Student: The target is bacterial ribosomal protein uL18: MAKEKNASRMRTVRHLRLRKKVLGSTERPRLSVFRSSKNIYAQVIDDAKGTTLVSSSSKIAGEGTTKILVAESVGADIAKKCKEKGITTIVFDRGGYKYHGRVKALAEAARTNGLVF

The starting minibinder is: SKKEEREEEVTMKHIKLENMLVKLFKRLRESGILSDEEVDRMRRRADRLLHEEYEKEIEKIKNQ

Predicted complex (target, then binder):
């Protein structure tokens, strides 16, 4: 019976799943979001190269009378910048935020504007 | 307001810290000192801790 030897193997499998879900790659960069009471910020990061490929925020691209509408405009802007660089497929990193409110609005607007995730 | 400005400062600090972590872990991976799996595990833990500290700092400001 090799069940206890398999514990090390199971750790390796969990690592691969976590890496796949958390980190971006050159082929699927990571869309990372931060928000404050006033603003929302987005970056698309190539974790393998250690570089930010594009960025946007409500200070640059914010349009709208509500924070939800502003977040939607940031999502549209980040998607536009991605398309200009030939980036279509990304991994969404909601960090510790719930997929809700402004974070959801940003993500859904990015998806609507052509990003696949 | 002053609370909103402090929140903004904390948020900008954490964005800079995230960018620093990305560069640090790229260098760590390139060094070959740790396996890719160990680097990924450390990176995920660092990301979690950074976000927890961010949430704590924001909560402090809201409670002032």
């Amino acid at each position: 019976m090799a069940k206890e030897k398999n514990a090390s193997r199971m750790r390796t499998v969990r690592h691969l799943r976590l890496r796949k879900k958390v980190l971006g790659s050159t082929e699927r960069p990571r869309l990372s979001v931060f928000r404050s009471s006033k603003n929302i910020y987005a970056q698309v990061i190539d974790d393998a190269k250690g570089t930010t490929l594009v960025s946007s925020s409500s200070k640059i691209a914010g349009e709208g009378t509500t924070k939800i509408l502003v977040a939607e405009s940031v999502g549209a802007d980040i998607a536009k910048k991605c398309k200009e660089k030939g980036i279509t497929t990304i991994v969404f990193d909601r960090g510790g935020y719930k997929y809700h409110g402004r974070v959801k609005a940003l993500a859904e607007a990015a998806r609507t504007n052509g990003l696949v995730f | 307001s002053k609370k909103e400005e402090r929140e903004e400062e904390v948020t900008m600090k954490h964005i800079k810290l995230e960018n620093m972590l990305v560069k640090l872990f790229k260098r760590l991976r390139e060094s070959g000192i740790l396996s890719d799996e160990e680097v990924d595990r450390m990176r995920r833990r660092a990301d979690r801790l950074l976000h927890e500290e961010y949430e704590k700092e924001i909560e402090k400001i809201k409670n002032q």

Where do they meet?

Tutor: The binder's two helices lie across the target's strands, around F34, Y41 and I45, and reach neighbouring loops. These structures and all the outcomes come from a predictive model, so real binding may differ.

Student: Which way does predicted affinity move with I15Y?

Tutor: Sharply downward. The binder's I15, in the first helix, rests against target F34 and Y41. With tyrosine no reliable pose emerges, suggesting too little room for a ring.

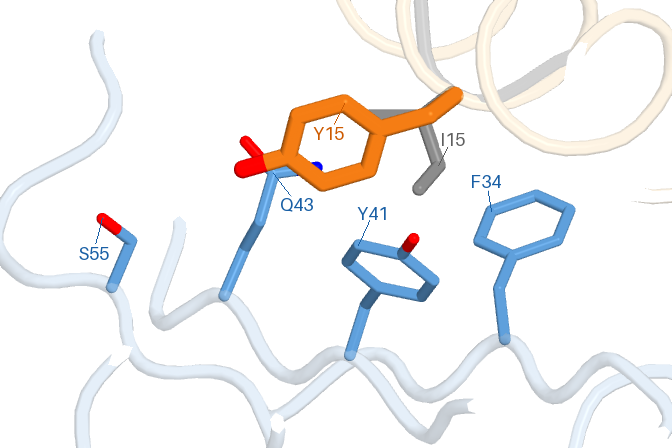
I15Y overlaid on the parent pose near target F34 and Y41, with the old side chain gray, the new orange and target residues blue. Each close-up shows one of several predicted models, with close polar atoms joined by dashes; the description keeps to bonds found in a majority of the models.

Student: Hypothetically, would R44M make binding worse or better?

Tutor: Neither, by prediction. This second-helix arginine has no lasting target contact. Methionine reaches target R19, while binder K26 loses target G50, with no apparent net benefit.

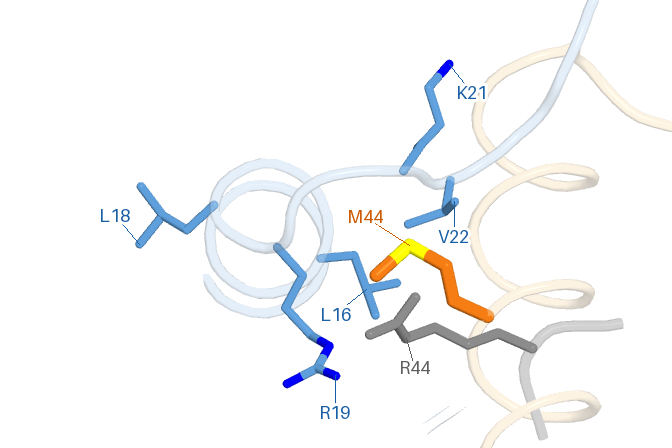
R44M near target R19, K21 and V22.

Student: How does E18I change predicted affinity?

Tutor: It lowers it. In the first helix, E18 forms a salt bridge with target R30 and a hydrogen bond with S32, touches F34, and sits near the like-charged D93. Isoleucine keeps only F34, so polar contact probably matters here.

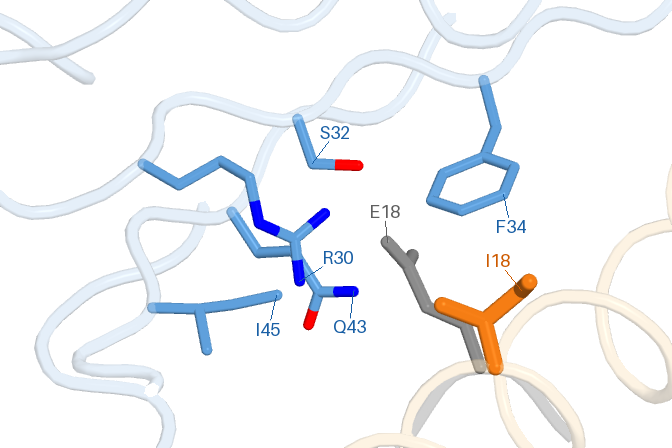
E18I among target R30, S32 and F34.

Student: How is modelled binding affected by N19I+K26R?

Tutor: Negatively. Along the first helix, position 19 trades a hydrogen bond to target Q43 for packing against I45, and position 26 moves from target K49 and G50 to A48 and K49. Binder E8 also loses its salt bridge to target K59. Either replacement could be responsible.

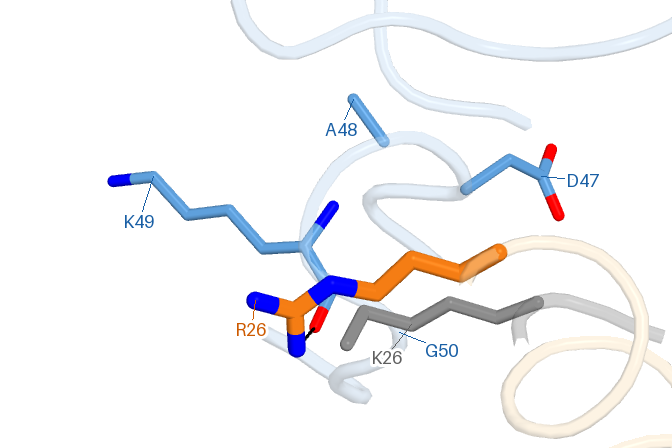
K26R beside target A48, K49 and G50.

Student: Where does V22Y+R41V take predicted affinity?

Tutor: Far down, leaving no dependable pose. Binder V22 nestles against target I45 and G50, whereas R41, in the second helix, has no steady partner. Crowding by tyrosine is plausible, though the pair hides each replacement's share.

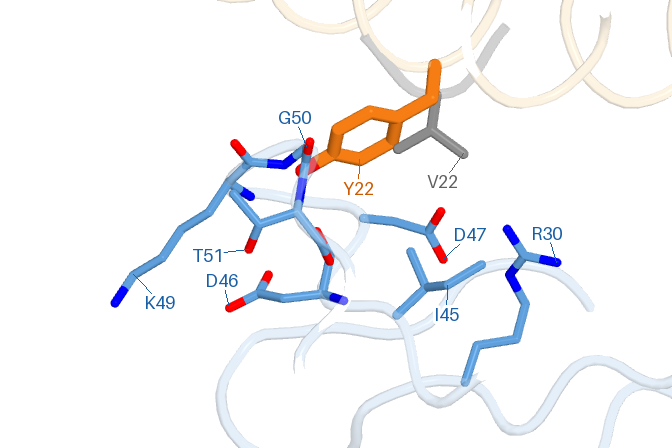
V22Y overlaid on the parent pose near target I45 and G50.

Student: Would E8T+D36P be expected to weaken or strengthen binding?

Tutor: Strengthen it greatly, and this mutant becomes the parent sequence. Binder E8 hydrogen-bonds to target S36, N39 and Y41 and pairs with K59; threonine merely touches K59. New hydrogen bonds join binder E4 to target N39 and binder N19 to target T52. Position 36 has no steady contact before or after, though proline might steady the second helix's start. Neither replacement can take sole credit.

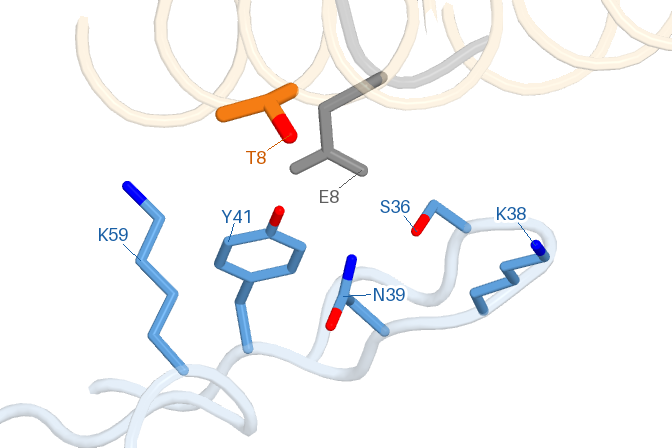
E8T near target S36, N39, Y41 and K59.

Student: What does R41M+I58P do to computed affinity?

Tutor: It lowers it greatly. Binder position 41 still lacks a partner. I58 leans on target S36, but proline only grazes S37. The pose shifts, and binder E4 and E7 lose hydrogen bonds to target N39 and the S37 backbone. Proline may disrupt the second helix, though it isn't changed alone.

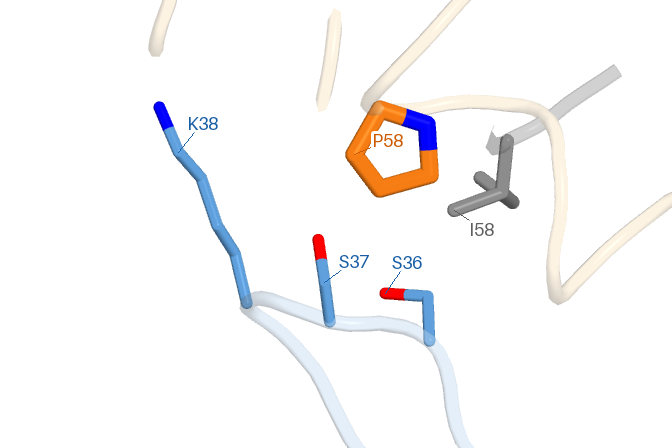
I58P beside target S36, S37 and K38.

Student: How does predicted binding respond to E4K?

Tutor: Very negatively. E4, early in the first helix, hydrogen-bonds to target N39, and lysine yields no trustworthy pose. Positive charge may be unwelcome near target K38.

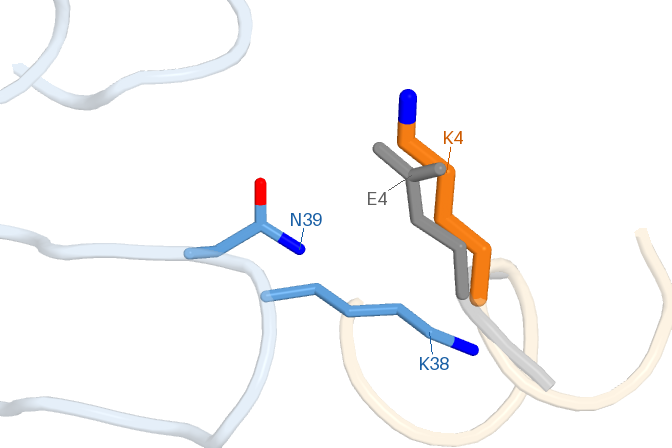
E4K near target K38 and N39.

Student: In which direction does E7R move expected affinity?

Tutor: Steeply downward, with no settled pose. Binder E7 touches target S36 and hydrogen-bonds to S37, including its backbone. Arginine probably cannot replace glutamate as an acceptor at this loop.

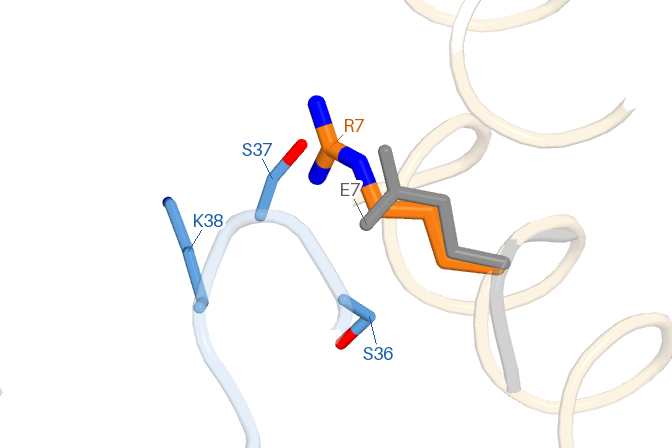
E7R overlaid on the parent pose at target S36, S37 and K38.

Student: Would H51D be worse or better in the model?

Tutor: Much worse, without a convincing pose. H51, in the second helix, lies against target F34 and G95. Aspartate removes the ring and presumably brings charge into a poorly hydrated spot.

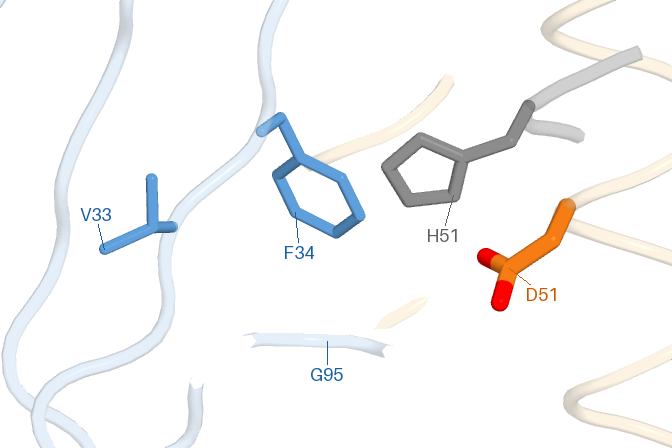
H51D near target V33, F34 and G95.

Student: How does E18A+K26E alter predicted affinity?

Tutor: It drops heavily, and no reliable pose remains. Alanine cannot make binder E18's polar contacts with target R30, S32 and Q43. Binder K26 touches target A48 and K49, where glutamate might be repelled by nearby target D47. Both could contribute.

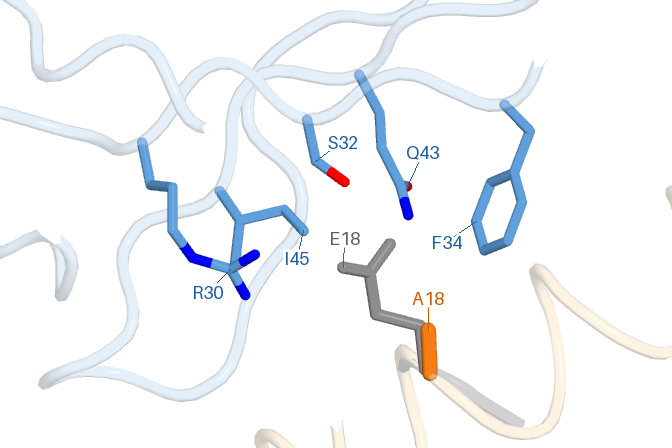
E18A overlaid on the parent pose near target R30, S32 and Q43.

Student: How is computed binding affected by K26A?

Tutor: Negatively. Lysine lies along target A48 and K49, while alanine only brushes that loop, so reach seems useful. Binder L50 also loses target F34, although binder R44 gains target K21.

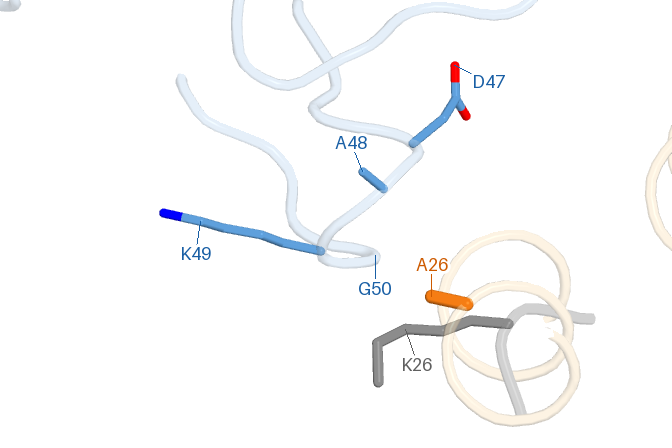
K26A beside the target loop from D47 to G50.

Student: Which way does E55W send predicted affinity?

Tutor: A long way down. E55, in the second helix, touches and hydrogen-bonds to target Y97. Tryptophan meets target Y41 instead, in a shifted pose where binder H51 and Y54 lose target G95 and R35. Its bulk may not fit the original arrangement.

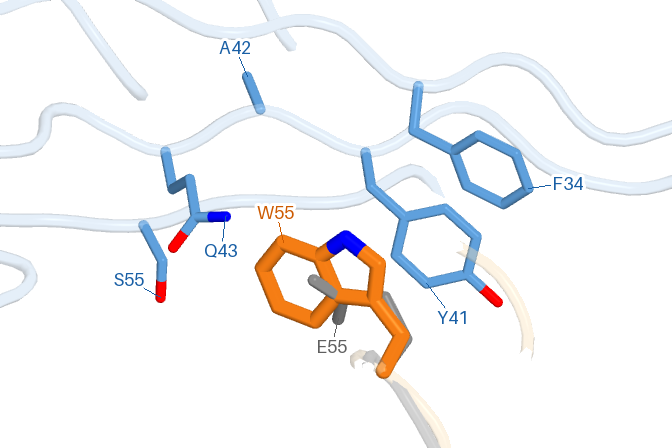
E55W near target F34 and Y41, with the old binder overlaid on the new pose.

Student: Hypothetically, would E18Q hurt or help binding?

Tutor: It is predicted to help, and joins the parent sequence. Glutamine gives up the bonds to target R30 and Q43 but keeps the S32 hydrogen bond and packing against F34 and I45. Binder R29 gains a hydrogen bond to the target's D47 backbone. Shedding negative charge near target D93 probably helps, provided the side chain can still bond to S32, which isoleucine cannot.

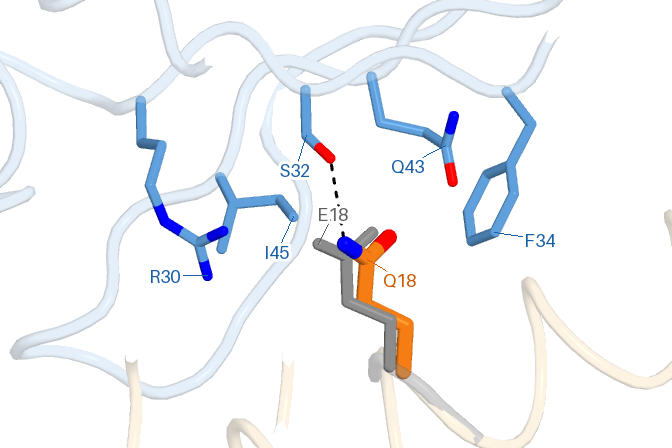
E18Q among target R30, S32, F34 and I45.

Student: How does T8D+H51Y change modelled affinity?

Tutor: It lowers it sharply. Where binder T8 only touches target K59, aspartate adds a salt bridge, plus hydrogen bonds to S36, N39 and Y41. But tyrosine loses H51's hydrogen bond to the target's V33 backbone and its packing against F34, G95 and Y97. The pose shifts, and binder Q18 and N19 lose hydrogen bonds. Gains at one position evidently need not improve the whole, though the blame cannot be divided.

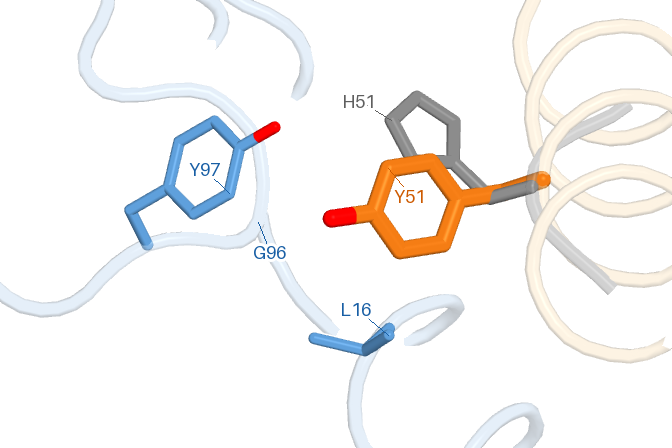
H51Y near target G96 and Y97, with the old binder overlaid on the new pose.

Student: How is expected binding affected by V22I+I58W?

Tutor: Very negatively. Isoleucine keeps valine's contacts with target I45 and G50. At position 58, tryptophan expands from target S36 onto S37 and K38, adding hydrogen bonds, while binder E7 loses its own to S37. Tryptophan may displace E7, though V22I could also contribute.

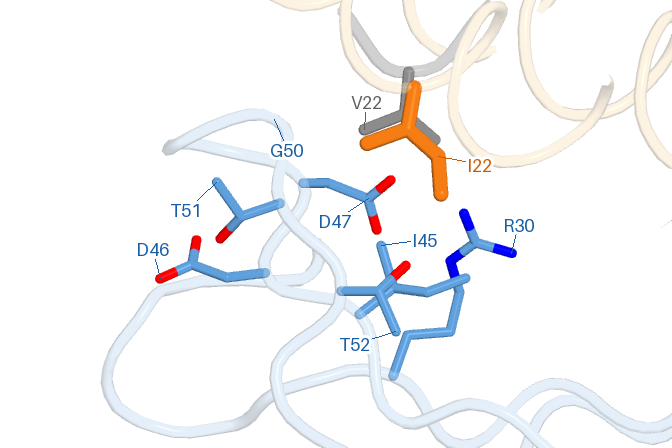
V22I beside target I45 and G50.

Student: Where does predicted affinity go with N19Q?

Tutor: It stays about level, so the parent sequence stands. Binder N19 hydrogen-bonds to target T52, whereas the longer glutamine only skims Q43 and T52. That bond appears dispensable.

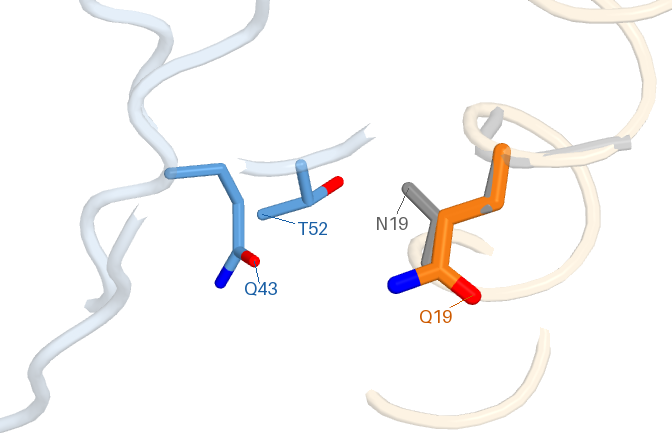
N19Q near target Q43 and T52.

Student: Which design comes out best overall?

Tutor: The one carrying E8T+D36P+E18Q, predicted to bind far better than the start: SKKEERETEVTMKHIKLQNMLVKLFKRLRESGILSPEEVDRMRRRADRLLHEEYEKEIEKIKNQ

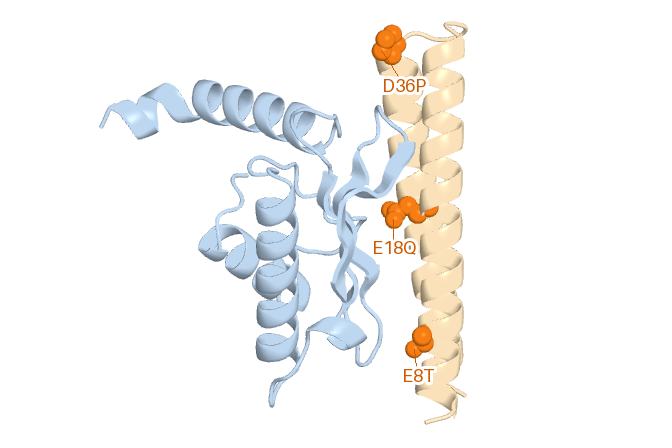
The final complex, with the target pale blue, the binder pale orange and side chains changed from the start as orange spheres.

Student: So what does this target want from a binder?

Tutor: The predictions favor compact hydrophobic side chains at binder positions 15 and 22, against target F34, Y41 and I45, and a neutral hydrogen-bonding one at 18, facing target S32 near D93. They favor glutamates at 4, 7 and 55, histidine at 51 against target F34, and lysine's reach at 26. Threonine at 8 and proline at 36 are supported only as a pair, while 19 and 44 tolerate some change.

They discourage positive charge at 4 and 7, aspartate at 51, and large rings at 15 and 55. Rings at 22, 51 and 58, and proline at 58, also look risky, although each appears only alongside another replacement.